Side-chain swaps in a minibinder against a STAS/SEC14 domain-containing protein

The starting design is a 63-residue minibinder that sits against a mostly helical face of a STAS/SEC14 domain-containing protein from Pseudomonadota. Nothing here is measured; all structures and outcomes are predicted.

Target: MPAEILYRKDPEGLVFIYTGDVIGADIIGVNDKIADQKDCTYQISDFSRANSIKITPKELHRIAIQDCSIPEQYKLEKMAIIGNKAKYARLVDLYYTFAEIWVGKQRQYETRTFDTIEEANEWIGLK

Starting design: DIDEQLSKLTMDDQKSDSKPGFSKGQTEKRFLFKDVNGEDYVLIIKLDKNRKPTIAVKPASEQ

Structure prediction before any mutation:
């Protein structure tokens, strides 16, 4: 299922809301569609309303590459991933492992996972 | 190559207590997956002394 994409202002940010049965292609496709994100200081990927998340290791590797390929001159400072941390801990571990081996000198933002949007908003500094 | 090796693996919806990423001093991580035929494979991700990564996918029976 494609995600809803919301652009926020003051501060500028992107919110992706996933629902239904989410596959890796949905996430890859959302990342391919993003335009004009250079001024966004945060991204939120919210999976808390998804019925299921099924991502193959190949898809997850590509997602990590997409995230690590965000240009360093962009203003992105914080990326939040929201979902059931206990249920998807293995998927999260593999994602961070792929991202870590790709980090090199290209990633200038911090990524964290949360169970709720409220926790993510507090970390980012949103009300 | 790596994309071809990763293409062999499917993702189980399994729960885990694993800590994300490499822990202090850790240079190797292993993830158990099944291929399309249900056979066990291990995804092995290593960092050498220069933090250069290698990725390999091997049958679990060889580990």
């Amino acid at each position: 299922m494609p995600a809803e994409i919301l652009y926020r202002k003051d501060p500028e940010g992107l919110v992706f809301i996933y629902t239904g049965d989410v596959i890796g292609a949905d996430i890859i496709g959302v990342n391919d569609k993003i335009a004009d994100q250079k001024d966004c200081t945060y991204q939120i990927s919210d999976f808390s309303r998804a019925n299921s998340i099924k991502i193959t290791p190949k898809e997850l590797h590509r997602i990590a590459i997409q995230d690590c390929s965000i240009p360093e001159q962009y203003k992105l400072e914080k990326m939040a991933i929201i979902g059931n941390k206990a249920k998807y801990a293995r998927l999260v571990d593999l994602y961070y492992t792929f991202a870590e081996i790709w980090v090199g000198k290209q990633r200038q933002y911090e990524t964290r996972t949360f169970d709720t949007i409220e926790e993510a908003n507090e970390w980012i500094g949103l009300k | 190559d790596i994309d071809e090796q990763l293409s062999k693996l499917t993702m189980d919806d399994q729960k885990s207590d694993s800590k994300p990423g490499f822990s202090k001093g850790q240079t190797e991580k292993r993830f158990l997956f099944k291929d399309v035929n249900g056979e066990d494979y291990v995804l092995i991700i290593k960092l050498d002394k220069n933090r250069k990564p290698t990725i390999a996918v091997k049958p679990a029976s060889e580990q």

The binder's strands lay Phe31, Phe33, Leu43, Ile45 and Ile55 over a patch that includes target Leu94, Thr97, Phe98 and Ile101. Binder Lys29 forms a salt bridge with target Asp93, while loop residues Gly21 and Phe22 make backbone hydrogen bonds to target Asp93 and Glu100, respectively. Leu6, in the binder's first helix, rests on target Lys58, His61 and Phe98.

1. Relative to the starting design, Leu32→Tyr gives a roughly equivalent predicted binder. Both residues hydrogen-bond to target Arg90 through the backbone of the first strand, which may be why the side chain matters little. The swap is not kept.

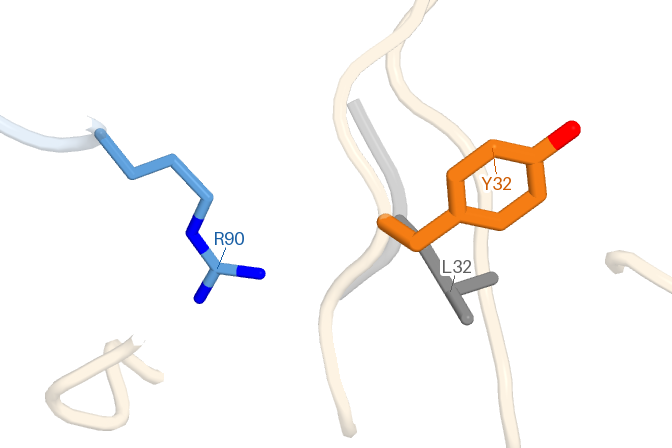
Leu32→Tyr beside target Arg90, with the old side chain gray, the new one orange and target residues blue. Here and below, any dashes link polar atoms that lie close in one sampled model; the discussion ignores those that don't recur across predictions.

2. Logged Leu32→Tyr with Phe33→Asn. Predicted affinity: worsened. In the first strand, Phe33 lies against target Pro57, Arg90 and Leu94, whereas the small, polar Asn finds no lasting partner. Position 32 also loses its backbone bond. Since Tyr32 alone is tolerated, Asn33 is the likelier cause. Neither swap is kept.

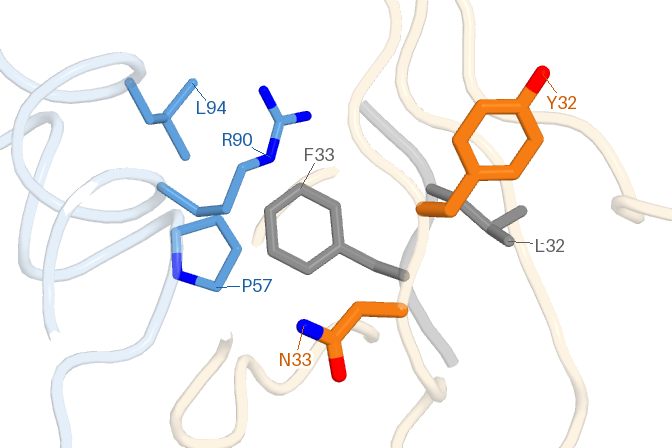
Phe33→Asn and Leu32→Tyr with target Pro57, Arg90 and Leu94.

3. Arg51→Lys vs. the running best: stronger predicted binding. This loop position gives up its salt bridge to target Glu100 and makes no stable replacement. Elsewhere, binder Gln14 meets target Arg90 and binder Phe22 reaches target Ile101. These may compensate, but the local contacts do not explain the gain. Lys51 is carried forward.

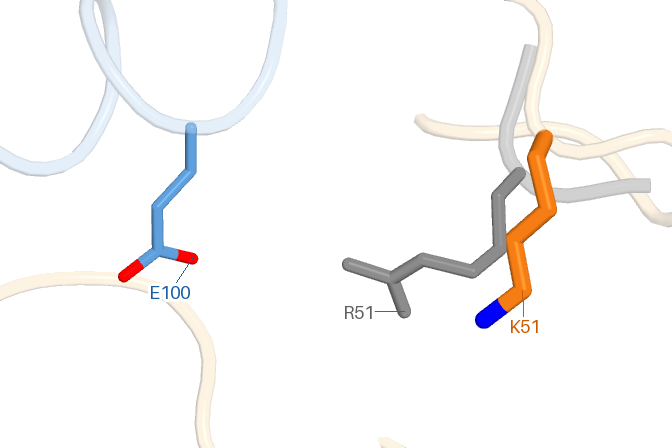
Arg51→Lys with target Glu100.

4. Asp13→Leu, Pro20→Val and Ile55→Phe in the binder together weaken modelled binding. In the loop, Leu13 gains target Arg90, but Val20 loses the proline's contact with target Tyr96. On the third strand, Phe55 trades target Phe98 and Ile101 for Trp102. Binder Phe22 also leaves target Thr97. The losses may outweigh the new packing, though no single swap can be blamed. All are dropped.

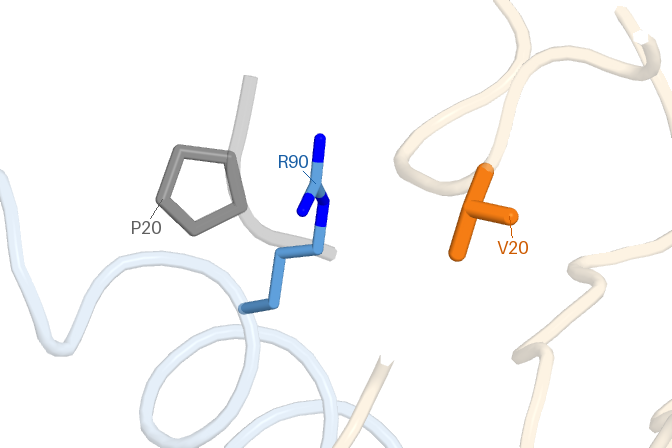
Pro20→Val, with the old binder laid onto the new pose and target Arg90 drawn.

5. Once Asp3→Glu and Leu47→Lys are made, the binder is predicted to bind more tightly. Helix residue Asp3 only grazes target Lys58 and His61, while Glu, one carbon longer, forms a salt bridge with target Arg62. Loop position 47 stays at the fringe, near target Glu100 and Ile101. The bridge is a plausible contributor, but its effect is not isolated. Both swaps are kept.

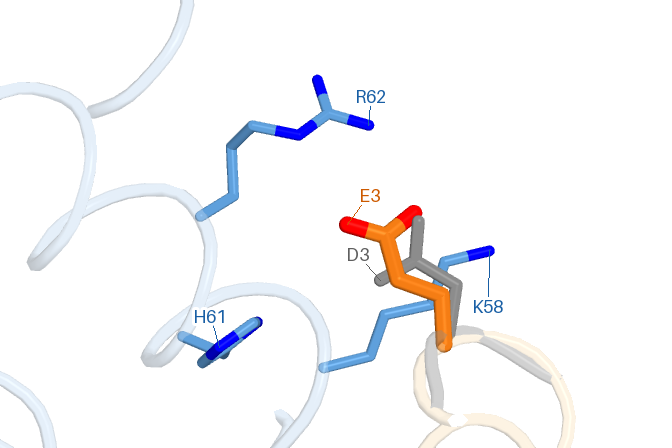
Asp3→Glu with target Lys58, His61 and Arg62.

6. Relative to the running best, Ser16→Asn with Pro20→Glu makes a comparable binder in the model. In the loop, Asn16 settles against target Arg90. Glu20 retains target Val92 and Tyr96, and exchanges packing on target Asp93 for a hydrogen bond to Thr113. The new contacts bring no clear benefit, and the running best stands.

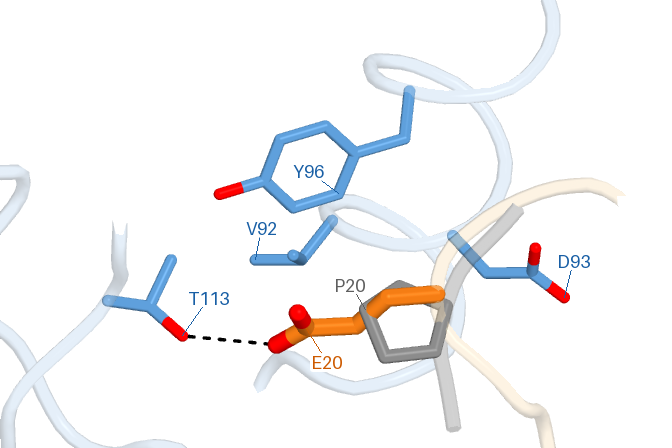
Pro20→Glu with target Val92, Asp93, Tyr96 and Thr113.

7. Logged Phe33→Leu. Computed affinity: improved. Leu only brushes target Pro57 and Arg90 and gives up the ring's contact with target Leu94, while binder Met11 gains target Arg90. Reduced contact does not readily explain the gain. Given the Asn variant, the site may prefer a smaller side chain that is still hydrophobic. Leu33 is kept.

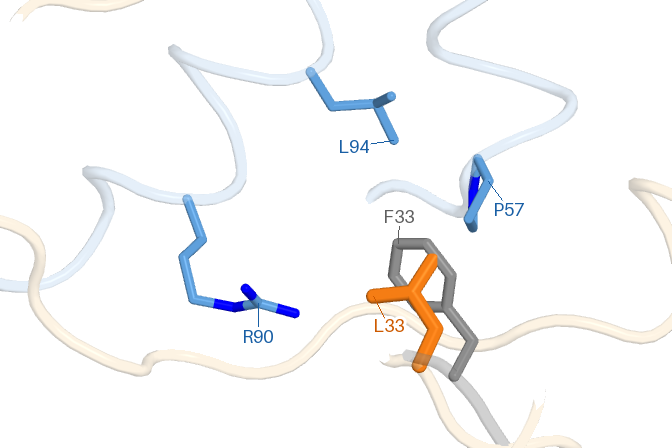
Phe33→Leu with target Pro57, Arg90 and Leu94.

8. Glu3→Arg vs. the running best: about equivalent in predicted binding. Reversing the charge removes the salt bridge to target Arg62 and leaves a glancing contact with target Lys58. The bridge thus appears dispensable, which cautions against crediting it for variant 5. Glu3 stays.

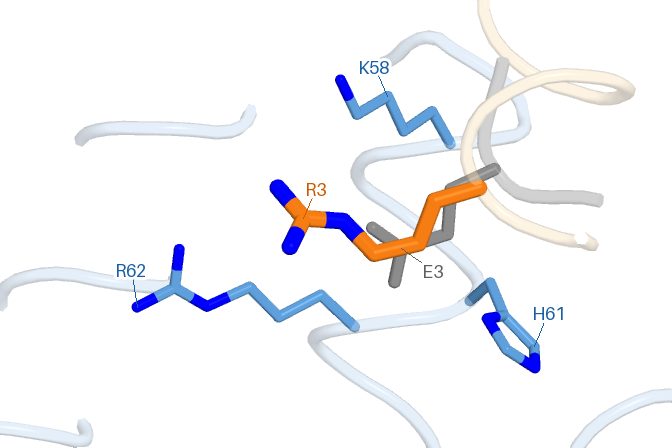
Glu3→Arg with target Lys58, His61 and Arg62.

9. Phe22→Gln and Lys29→Gln in the binder greatly weaken predicted binding. Beforehand, Phe22 covers target Thr97, Glu100 and Ile101, and Lys29 pairs with target Asp93. The variant cannot be placed reliably on the target, so its contacts are unknown. Losing both an aromatic ring and a charge probably removes important anchoring. Both swaps are dropped.

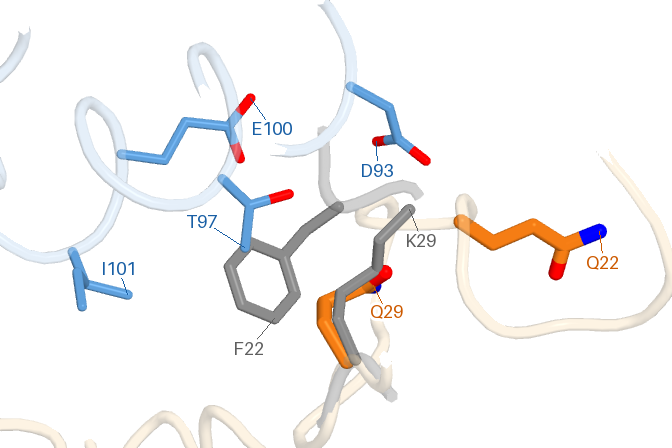
Phe22→Gln and Lys29→Gln laid onto the earlier design's pose, with target Asp93, Thr97, Glu100 and Ile101.

10. With Asp13→Glu, Leu43→Val and Lys47→Leu in place, the binder is expected to bind more loosely. Position 13 keeps its contact with target Lys87, and Leu47 leans on target Ile101. On the second strand, the shorter Val43 no longer reaches target Leu94, a possible cause that is not tested alone. None is kept.

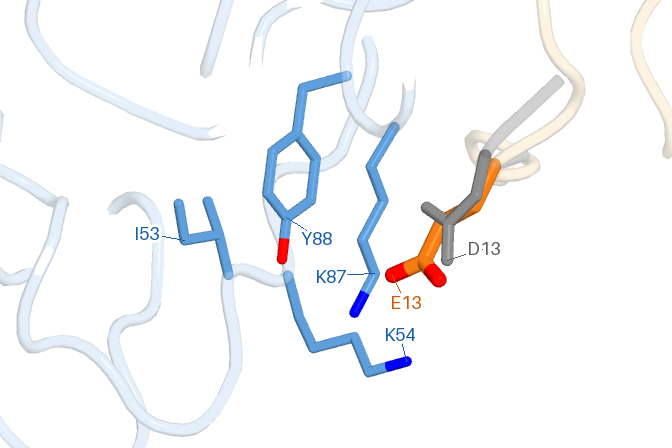
Asp13→Glu with target Ile53, Lys54, Lys87 and Tyr88.

11. Relative to the running best, Gln14→Leu leaves predicted binding about the same. This loop position still lies against target Arg90 and adds a backbone hydrogen bond to it, while binder Leu32 loses its own. The exchange may simply balance out. Gln14 stays.

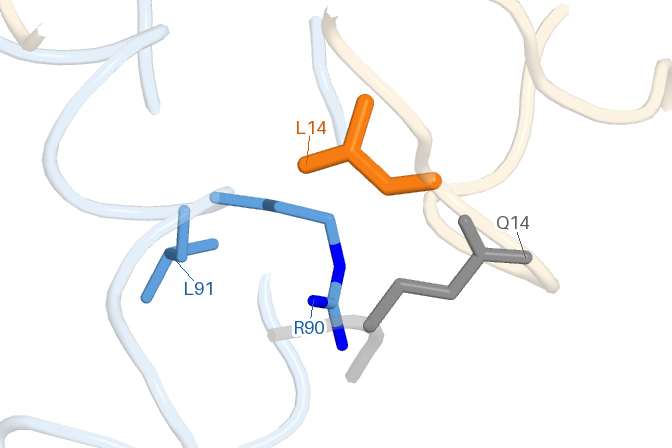
Gln14→Leu with target Arg90 and Leu91, the old binder laid onto the new pose.

12. Logged Phe22→Glu. Predicted affinity: worsened. The packing against target Thr97, Glu100 and Ile101 disappears along with the backbone bond, and binder Pro20 comes off target Val92, Asp93 and Tyr96. A carboxylate probably suits this partly hydrophobic, partly acidic surface poorly, and the ring seems to hold the surrounding loop in place. Phe22 stays.

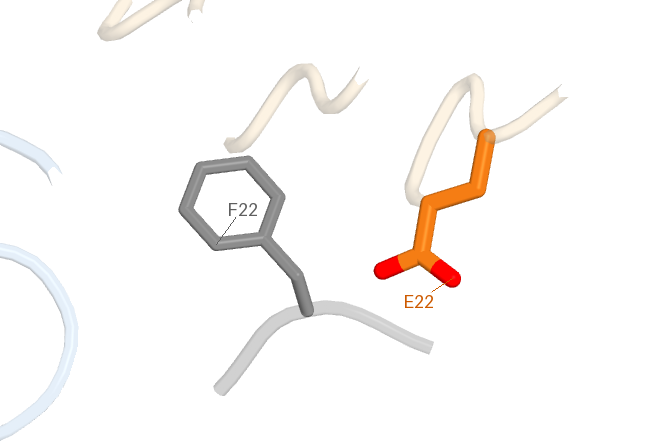
Phe22→Glu, with the old binder laid onto the new pose.

13. Phe31→Tyr, Leu32→Phe and Leu33→Arg vs. the running best: far weaker in the model. Tyr31 retains the ring's packing and adds hydrogen bonds to target Asp93 and Thr97. However, Phe32 loses the backbone bond to target Arg90, and binder Met11 leaves target Pro57, Arg90 and Leu91. Arg33 brings a possibly unfavorable positive charge near target Arg90 and Leu94. The effects cannot be separated, and all three swaps are dropped.

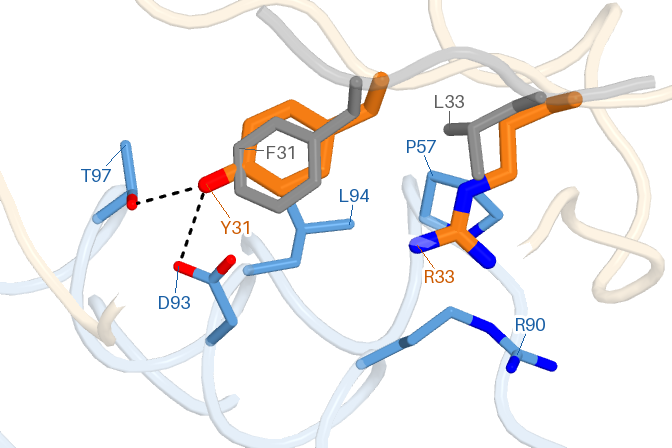
Phe31→Tyr and Leu33→Arg with target Pro57, Arg90, Asp93, Leu94 and Thr97.

14. Leu9→Phe, Gln14→Glu and Lys15→Glu in the binder's loop strengthen predicted binding. Glu14 adds a salt bridge to its packing against target Arg90, Glu15 stays on target Ala86, and Phe9 touches target Pro57 more lightly than Leu does. Binder Ser16 gains a backbone-to-backbone hydrogen bond with target Ala86. A more acidic loop plausibly suits this basic stretch of the target, but credit belongs to the set. All three are kept.

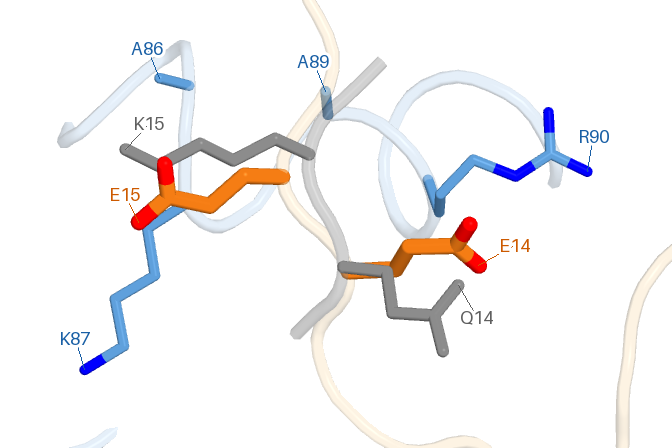
Gln14→Glu and Lys15→Glu with target Ala86, Lys87, Ala89 and Arg90.

15. Once Gly21→Ser is made, the binder is predicted to bind much more loosely. The backbone bond to target Asp93 is lost, and Ser only skims target Glu100. Binder Pro20 leaves target Val92 and Asp93, and binder Ser16 loses its bond to target Ala86. The loop may need glycine's small size or its unusual backbone angles. Gly21 stays.

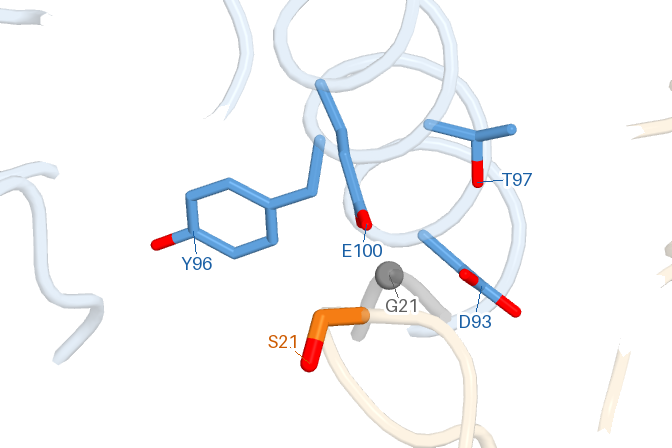
Gly21→Ser with target Asp93, Tyr96, Thr97 and Glu100.

16. Relative to the running best, Met11→Lys, Leu43→Trp and Pro53→Tyr make a far poorer predicted binder. Loop residue Lys11 gives up methionine's hold on target Leu91 and Leu94, and the bulky Trp43 also loses target Leu94. In another loop, Tyr53 hydrogen-bonds to target Glu100 but leaves target Val103. Lost hydrophobic packing is a likely cause, though no swap is isolated. None is kept.

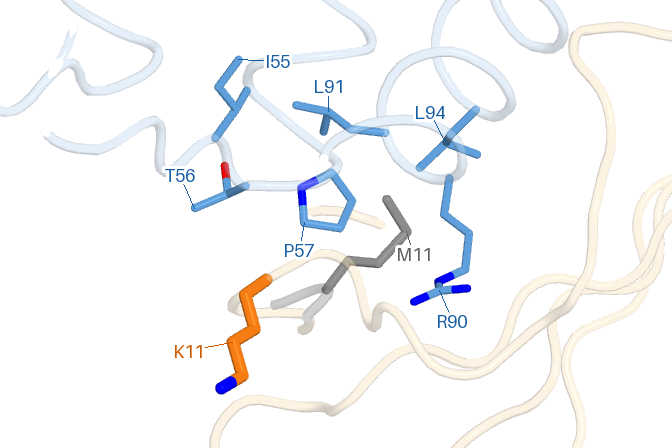
Met11→Lys with target Ile55, Thr56, Pro57, Arg90, Leu91 and Leu94.

17. Logged Pro20→Met with Gly21→Arg. Computed affinity: greatly worsened. Met20 retains target Tyr96 but not Val92 or Asp93, and Arg21 lacks the backbone bond to target Asp93. The resemblance to variant 15 suggests that replacing glycine could be enough, although Met20 may contribute. Both swaps are dropped.

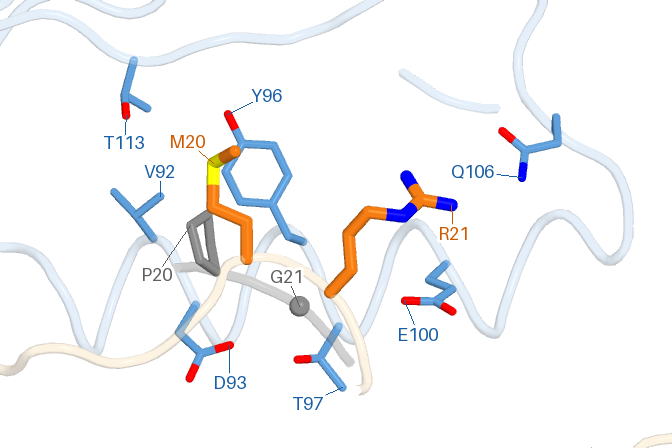
Pro20→Met and Gly21→Arg with target Val92, Asp93, Tyr96, Thr97 and Glu100.

The overall best is variant 14, which has a confidently modelled interface and is predicted to bind far better than the start. It carries Asp3→Glu, Leu9→Phe, Gln14→Glu, Lys15→Glu, Phe33→Leu, Leu47→Lys and Arg51→Lys.

Final design: DIEEQLSKFTMDDEESDSKPGFSKGQTEKRFLLKDVNGEDYVLIIKKDKNKKPTIAVKPASEQ

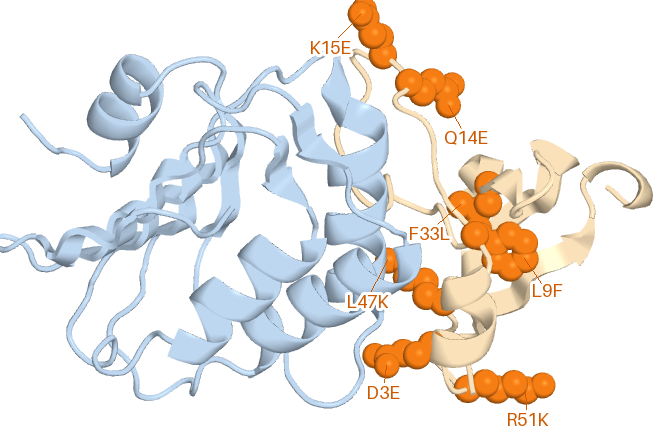
The final complex, with the target pale blue, the binder pale orange and side chains that differ from the start as orange spheres.

The predictions favor hydrophobic cover over target Leu91, Leu94, Thr97, Phe98 and Ile101, supplied here by binder Met11, Phe31, Leu43, Ile45, Pro53 and Ile55. Single swaps give the clearest support to glycine at binder position 21, an aromatic ring over an acid at 22, leucine at 33 and, for unclear reasons, lysine at 51. The favored design also pairs binder Lys29 with target Asp93 and binder Glu14 with target Arg90, though neither pairing is tested alone. Binder positions 3 and 32 tolerate their single swaps.

The predictions disfavor replacing binder Gly21, along with variants that put polar or charged side chains at 11, 22 or 33 or change the size of Leu43. Added hydrogen bonds and salt bridges do not rescue the designs here that lose their central packing.